# Mutations of a minibinder against ribosomal protein uL29

The target was large ribosomal subunit protein uL29 from Pseudomonadota.

Target sequence: MKASDLREKAVAELEQELVALRKEQFNLRMQMGSGQGVRPHLFNEARKNIARVKTVIAEKQQASKAS

Starting 94-residue binder: MSEKEKKYYEEFLKVKKEAEELLEKMKESLKKGDYEEARRYASEIINRLSPFMSPELYALLQDVLTDSPLGLELLSELFEKLFDFLERKARANQ

The predicted pose of the binder on its target:
Amino acid sequence: MKASDLREKAVAELEQELVALRKEQFNLRMQMGSGQGVRPHLFNEARKNIARVKTVIAEKQQASKAS
Amino acid sequence: MSEKEKKYYEEFLKVKKEAEELLEKMKESLKKGDYEEARRYASEIINRLSPFMSPELYALLQDVLTDSPLGLELLSELFEKLFDFLERKARANQ
């Protein structure tokens, strides 16, 4: 997931992306808690993508306020 | 199942029943658009269930709770899956 692609999206679309990423995080936690292994890479990817989405949302919201 | 494990499971079922009632109230609040009331119900569910979940799962649910109003809609869906998961863990001795 690239920040440049995220910047092309409206805030409403980004909030939907955030919901999807949180659902993925939850599913990974369920998989781990059931005794199945989860690759640390998947946890890290989800965390990084969530941070990127939240950063872009904050950028767009701040640009909107400054206008 | 030991007596200790049986008490743990029975305690979980009692809390789960209370959480299910709170979830129905949360869903009603969402239908009315009362997001602050829905957030209060969601927070109560998380807190009542916290003795039965990992710190990481608790933190994730708290993050979703504060993301946005869309996070509240997500939580209402996640709570149903959460109840099933925690029940299975309580039956399987964690």
């Amino acid at each position: 997931m690239k920040a440049s692609d995220l910047r092309e999206k409206a805030v409403a679309e980004l909030e939907q992306e955030l919901v999807a990423l949180r659902k993925e995080q939850f599913n990974l936690r369920m998989q781990m808690g059931s005794g199945q292994g989860v690759r640390p890479h998947l946890f890290n990817e989800a965390r990084k993508n969530i941070a990127r989405v939240k950063t872009v949302i904050a950028e767009k919201q701040q640009a909107s306020k400054a206008s | 199942m030991s007596e200790k494990e049986k008490k743990y499971y029975e305690e979980f079922l009692k809390v789960k029943k209370e959480a299910e009632e709170l979830l129905e109230k949360m869903k009603e609040s969402l239908k009315k658009g009362d997001y602050e009331e829905a957030r209060r119900y969601a927070s109560e569910i998380i807190n009542r269930l916290s003795p039965f979940m990992s710190p990481e799962l608790y933190a994730l649910l708290q993050d979703v709770l504060t993301d946005s109003p869309l996070g509240l809609e997500l939580l209402s869906e996640l709570f149903e899956k959460l109840f099933d998961f925690l029940e299975r863990k309580a039956r399987a001795n964690q």

All structures and binding outcomes reported here were predicted by computer, and none was measured in a laboratory.

## Mutant 1

In terms of binding the target, valine in place of Leu61, arginine in place of Leu74 and asparagine in place of Phe85 presumably made the binder far inferior to the incumbent, initially the starting design. No reliable complex emerged. Originally, Leu61 on binder helix 3 touched target Phe26. On helix 4, Leu74 lay against target Val19, Arg22 and Lys23, and Phe85 against target Met30 and Gly33. Arginine may have been repelled by the two basic neighbors, although all three mutations reduced hydrophobic surface.

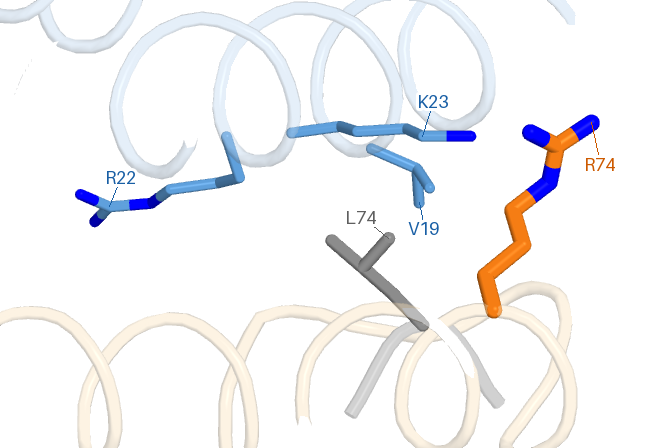
Arginine (orange) in place of Leu74 (gray), with target Val19, Arg22 and Lys23 (blue). Throughout, dashed lines are the polar contacts of just the one model drawn; a bond that most other predictions lack is treated as absent in the text.

## Mutant 2

Following the introduction of threonine in place of Leu60, glutamate in place of Asp63 and leucine in place of Phe85, the target was predicted to be bound far worse than by the incumbent. Glu63 preserved the salt bridge to target Arg22. However, Thr60 kept only target Gln25, losing Phe26, while Leu85 no longer reached target Gly33 and binder Leu57 left target Met30. Thinner coverage around Met30 and Gly33 was one plausible cause.

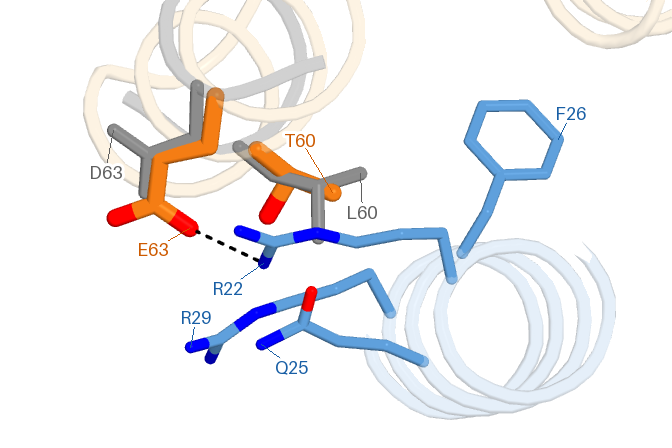
Threonine in place of Leu60 and glutamate in place of Asp63, with target Arg22, Gln25, Phe26 and Arg29.

## Mutant 3

Benchmarked against the incumbent, the mutant with threonine in place of Val64, lysine in place of Leu70 and alanine in place of Leu82 ranked lower for predicted binding. Val64 had rested on target Arg22 and Leu70 on target Glu15, but their polar replacements only grazed the target. Ala82 still met target Phe26, whereas binder Leu61 lost it. Binder Asp63 took over from Asp67 in pairing with target Lys54, which apparently did not offset the looser packing.

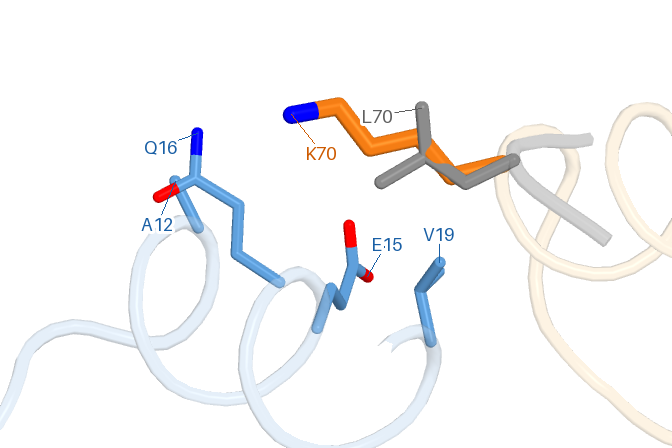
Lysine in place of Leu70, with target Ala12, Glu15, Gln16 and Val19.

## Mutant 4

For binding the target, serine in place of Met1, valine in place of Leu70 and tyrosine in place of Phe85 presumably made the binder superior to the incumbent. Val70 contacted target Val19 instead of Glu15, a better match for a nonpolar side chain. Tyr85 kept an aromatic ring over target Met30 and Gly33, and Ser1 had no lasting contact. Binder Asp63 lost its salt bridge to target Arg22, but binder Lys81 no longer sat near the like charge of target Lys23. The individual contributions were unresolved, and all three mutations were carried forward.

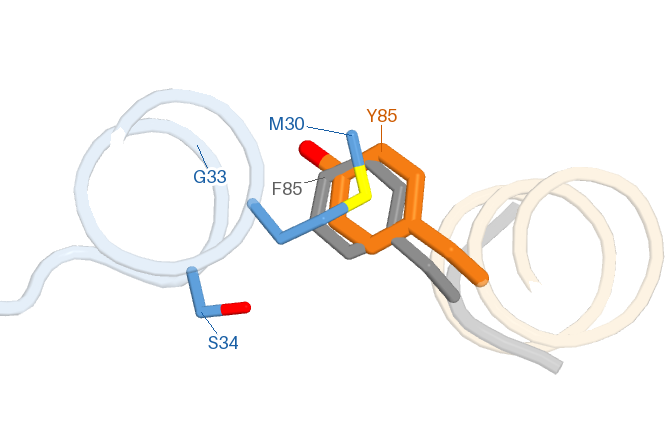
Tyrosine in place of Phe85, with target Met30, Gly33 and Ser34.

## Mutant 5

With glutamine in place of Val64, arginine in place of Val70 and valine in place of Leu78, the target was expected to be bound far worse than by the new incumbent. The three positions kept their respective target partners, Arg22, Val19 and Phe26. Elsewhere, binder Leu61 lost target Phe26, Asp67 lost target Leu18, and Glu77 lost its salt bridge to target Lys23. Binder Asp63 regained target Arg22, but the smaller or more polar replacements may have unsettled the surrounding fit.

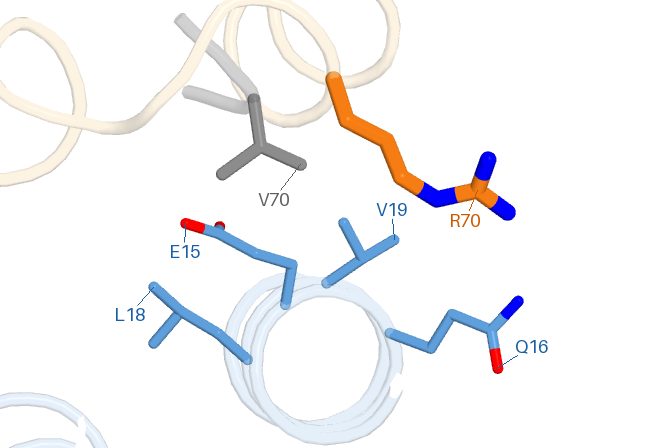
Arginine in place of Val70, with target Glu15, Gln16, Leu18 and Val19.

## Mutant 6

Compared with the incumbent, the mutant carrying isoleucine in place of Leu57, glutamate in place of Asp67 and lysine in place of Leu74 ranked far lower for predicted binding. Its position on the target was uncertain. Leu57 had covered target Phe26 and Met30, and Asp67 had touched target Leu18 while forming salt bridges to Arg22 and Lys54. Those two mutations conserved the chemistry, which made the new positive charge at 74, beside target Arg22 and Lys23, the likelier culprit.

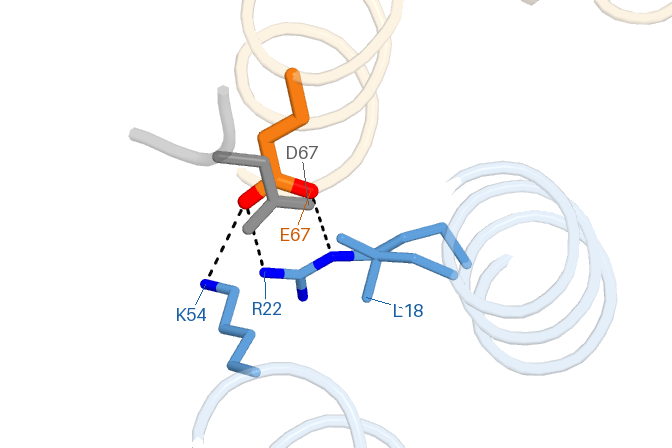
Glutamate in place of Asp67, with target Leu18, Arg22 and Lys54.

## Mutant 7

As regards binding, alanine in place of Val64, proline in place of Ser68 and leucine in place of Tyr85 presumably left the binder far inferior to the incumbent. The model found no dependable binding mode. Alanine offered less surface to target Arg22, and proline could have constrained the binder loop between helices 3 and 4. Leucine again removed the ring that had covered target Met30 and Gly33.

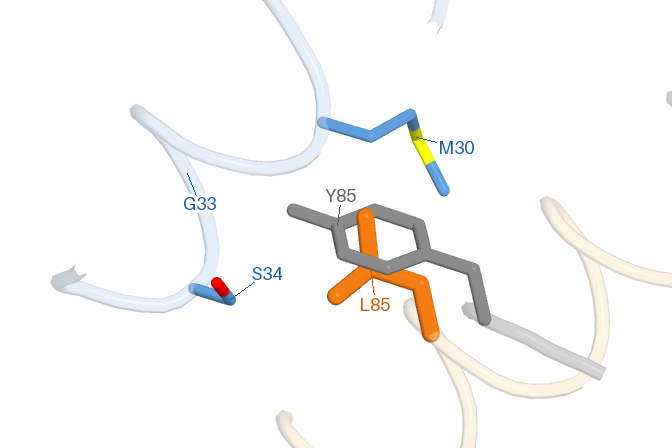
Leucine in place of Tyr85, with target Met30, Gly33 and Ser34.

## Mutant 8

Following the introduction of serine in place of Glu56, tryptophan in place of Ser68 and glutamine in place of Glu77, the target was predicted to be bound far worse than by the incumbent. Ser56 still touched target Arg29, and Trp68 found no stable partner. Neutral Gln77 gave up the salt bridge to target Lys23, and binder Leu57 switched from target Phe26 to Arg29. These losses may have contributed, but did not clearly explain so large a decline.

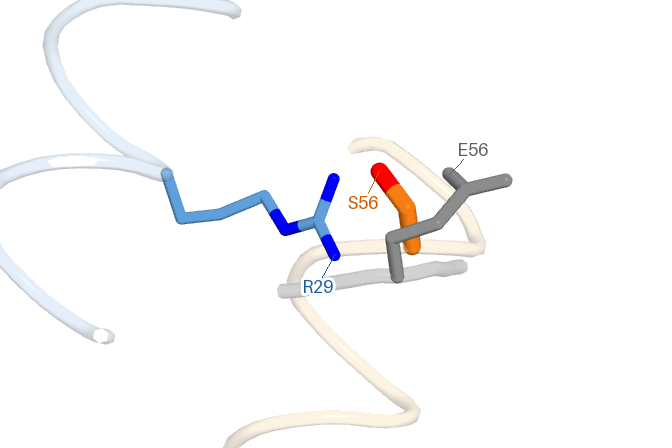
Serine in place of Glu56, with target Arg29.

## Mutant 9

Benchmarked against the incumbent, the mutant with valine in place of Leu61, histidine in place of Leu74 and lysine in place of Leu78 ranked far lower for computed binding. It could not be placed reliably. Leu61 and Leu78 had both contacted target Phe26, so this ring probably faced a shorter side chain and a charge. Histidine also brought polarity to the site formed by target Val19, Arg22 and Lys23.

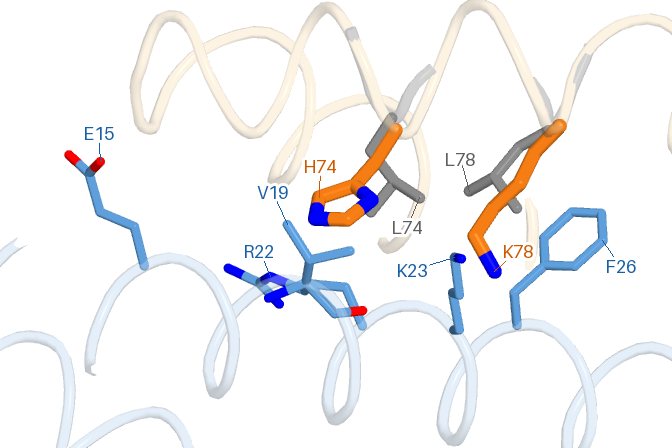
Histidine in place of Leu74 and lysine in place of Leu78, overlaid on the incumbent's pose, with target Glu15, Val19, Arg22, Lys23 and Phe26.

## Mutant 10

In terms of binding the target, isoleucine in place of Leu61, asparagine in place of Asp67 and glutamine in place of Leu74 presumably made the binder far inferior to the incumbent. Again, no credible complex formed. Isoleucine altered the shape facing target Phe26, and asparagine removed the charge pairing with target Arg22 and Lys54. Because glutamine is neutral, any penalty at binder position 74 probably involved lost hydrophobic packing rather than charge repulsion alone.

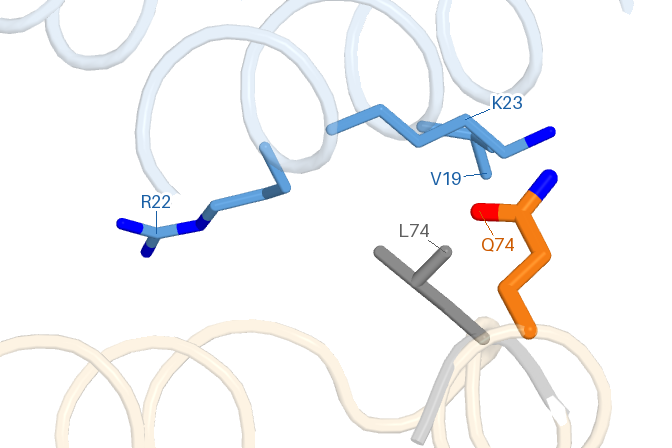
Glutamine in place of Leu74, overlaid on the incumbent's pose, with target Val19, Arg22 and Lys23.

## Mutant 11

With histidine in place of Leu74, lysine in place of Glu77 and methionine in place of Leu82, the target was expected to be bound far worse than by the incumbent. His74 retained target Val19 but not Arg22 or Lys23, and the charge reversal at 77 abolished the salt bridge to target Lys23. Met82 stayed on target Phe26, while binder Lys81 left it and Tyr85 left target Gly33. New hydrogen bonds from binder Asp63 and Ser68 apparently could not compensate for this loosening along helix 4.

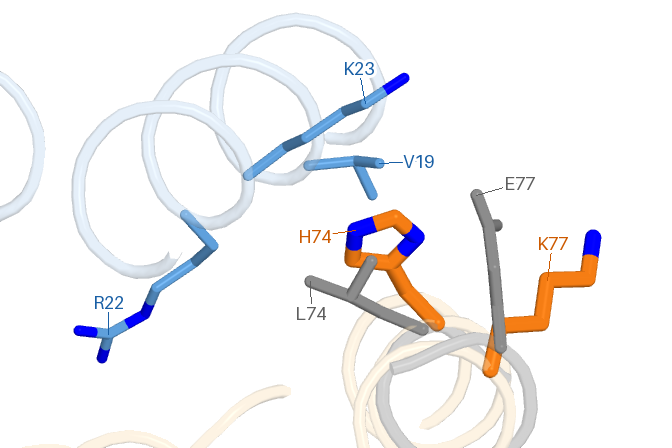
Histidine in place of Leu74 and lysine in place of Glu77, with target Val19, Arg22 and Lys23.

## Mutant 12

Set against the incumbent, the mutant with asparagine in place of Glu56, phenylalanine in place of Leu82 and glutamine in place of Lys89 ranked lower for predicted binding. Asn56 still touched target Arg29, but the bulkier Phe82 contacted target Met30 instead of Phe26. Gln89 lacked the hydrogen bond that lysine had made to the backbone of target Gly33, and binder Tyr85 also lost Gly33. This end of helix 4 therefore seemed less securely seated.

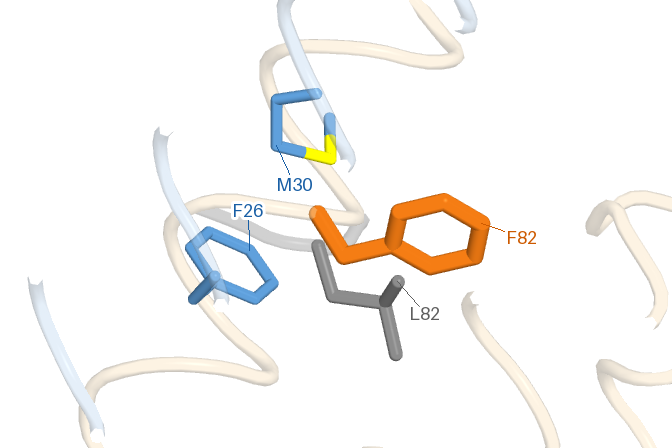
Phenylalanine in place of Leu82, with target Phe26 and Met30.

## Mutant 13

For binding the target, arginine in place of Tyr8, isoleucine in place of Val64 and glycine in place of Ser68 presumably made the binder superior to the incumbent. Ile64 stayed against target Arg22, offering more nonpolar surface to its aliphatic stem. Neither Arg8 in helix 1 nor Gly68 steadily touched the target, although glycine may have eased the loop's turn. On either side of that loop, binder Thr66 gained a hydrogen bond to target Lys54 and Val70 added contact with target Glu15. No single mutation could be credited, and all three were retained.

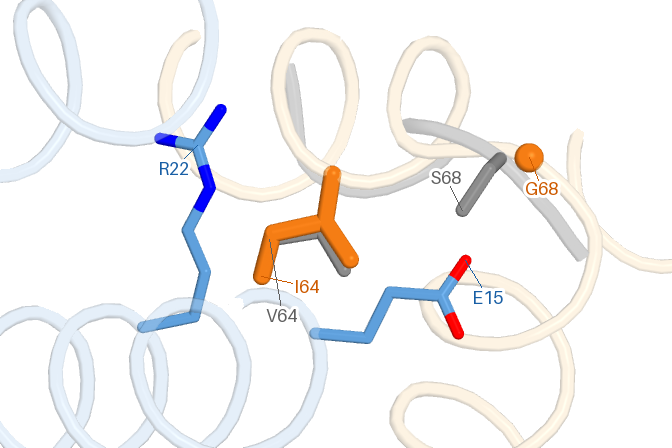
Isoleucine in place of Val64 and glycine in place of Ser68, with target Glu15 and Arg22.

## Mutant 14

Following the introduction of leucine in place of Tyr9, glycine in place of Glu56 and threonine in place of Leu60, the target was predicted to be bound about as well as by the incumbent. Thr60 again lost target Phe26, but it hydrogen-bonded to target Arg29, as did Gly56 through a backbone interaction. Leu9 made no persistent contact. Threonine was thus tolerable here, casting suspicion on the other mutations of mutant 2. The incumbent was kept.

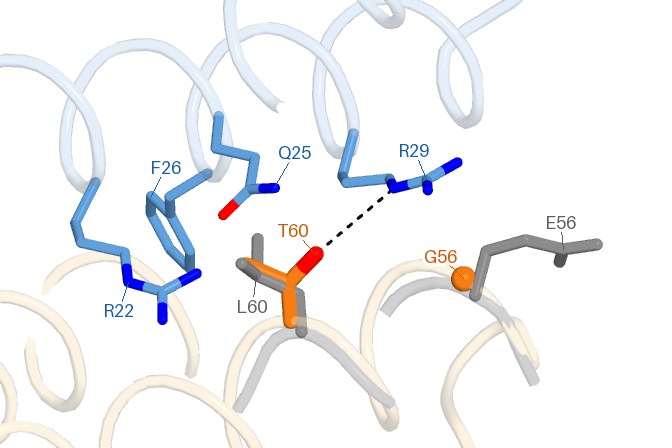
Threonine in place of Leu60 and glycine in place of Glu56, with target Arg22, Gln25, Phe26 and Arg29.

## Mutant 15

Benchmarked against the incumbent, the mutant with lysine in place of Glu20, glycine in place of Glu56 and glutamine in place of Thr66 ranked about equally for predicted binding and was not adopted. Binder position 20 had no steady target contact. Gly56 only brushed target Arg29, and Gln66 lost the hydrogen bond to target Lys54, suggesting that neither interaction was essential.

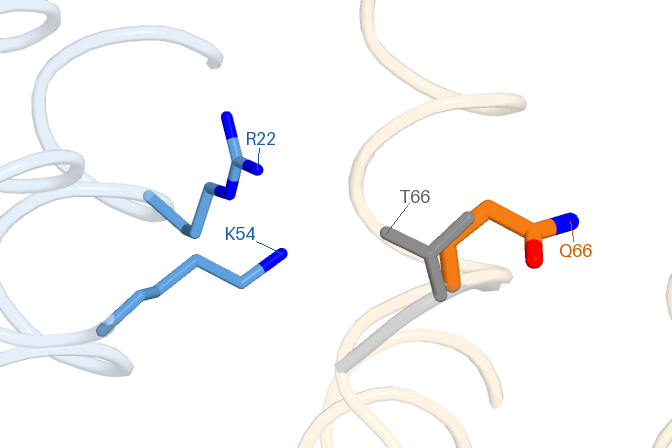
Glutamine in place of Thr66, with target Arg22 and Lys54.

## Mutant 16

As regards binding, glutamate in place of Lys4, alanine in place of Ser29 and valine in place of Leu60 presumably left the binder roughly on par with the incumbent, which stayed. The first two mutations lay in binder helix 1 and had no stable target partners. Val60 preserved both of leucine's contacts, with target Gln25 and Phe26, so a smaller nonpolar side chain appeared sufficient.

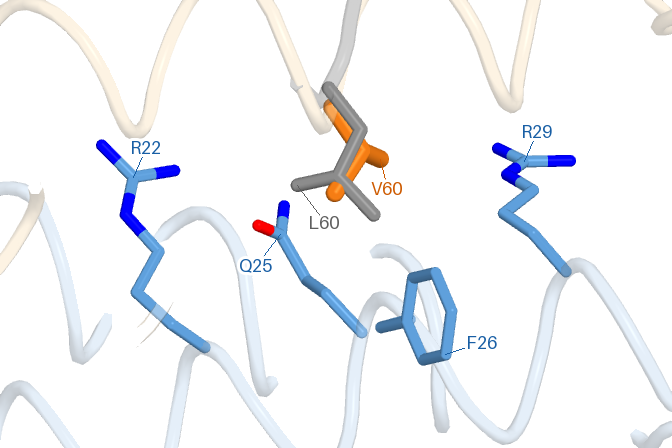
Valine in place of Leu60, with target Arg22, Gln25, Phe26 and Arg29.

## Mutant 17

With arginine in place of Leu60, phenylalanine in place of Leu61 and serine in place of Leu78, the target was expected to be bound far worse than by the incumbent. No trustworthy complex was obtained. All three leucines had touched target Phe26. Arginine added positive charge near target Arg29, phenylalanine may have crowded the site, and serine removed nonpolar bulk, but their effects could not be separated.

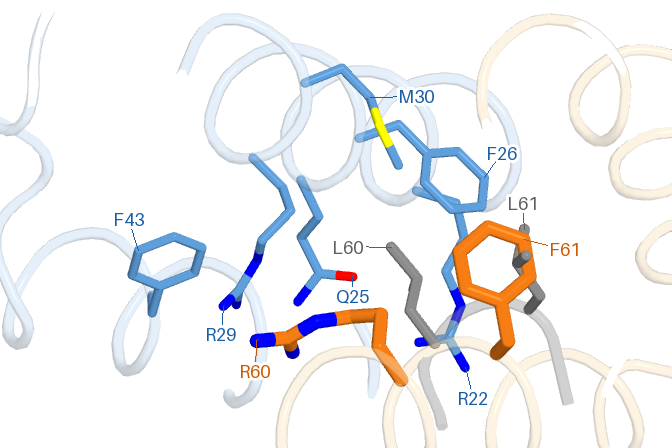
Arginine in place of Leu60 and phenylalanine in place of Leu61, with target Arg22, Gln25, Phe26, Arg29, Met30 and Phe43.

## Final design and target preferences

Mutant 13 was the best design overall, with a confidently modelled interface and far better predicted binding than the starting design. It carried Ser1, Val70 and Tyr85 from mutant 4, together with Arg8, Ile64 and Gly68.

Final sequence: SSEKEKKRYEEFLKVKKEAEELLEKMKESLKKGDYEEARRYASEIINRLSPFMSPELYALLQDILTDGPVGLELLSELFEKLFDYLERKARANQ

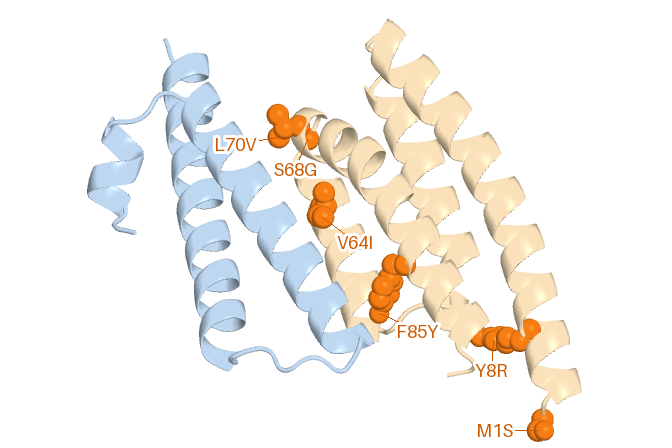
The final complex, with the target in pale blue, the binder in pale orange and side chains differing from the start as orange spheres.

Because mutations were always combined, preferences at single positions remained inferences. The predictions favored binder leucines 57, 61, 78 and 82 around target Phe26, and Leu74 against target Val19, Arg22 and Lys23. They also favored isoleucine at binder position 64 on target Arg22, valine at 70 on target Val19, and an aromatic ring at 85 over target Met30 and Gly33. Around this core, the best design paired Asp67 with target Arg22 and Lys54, Glu77 with target Lys23, and Lys89 with the target Gly33 backbone.

Binder positions 56, 60 and 66 accepted some substitutions. The predictions argued against polar or basic residues at 64, 70 and 74, smaller or charged residues at 78, loss of the acids at 67 and 77, and removal of the ring at 85.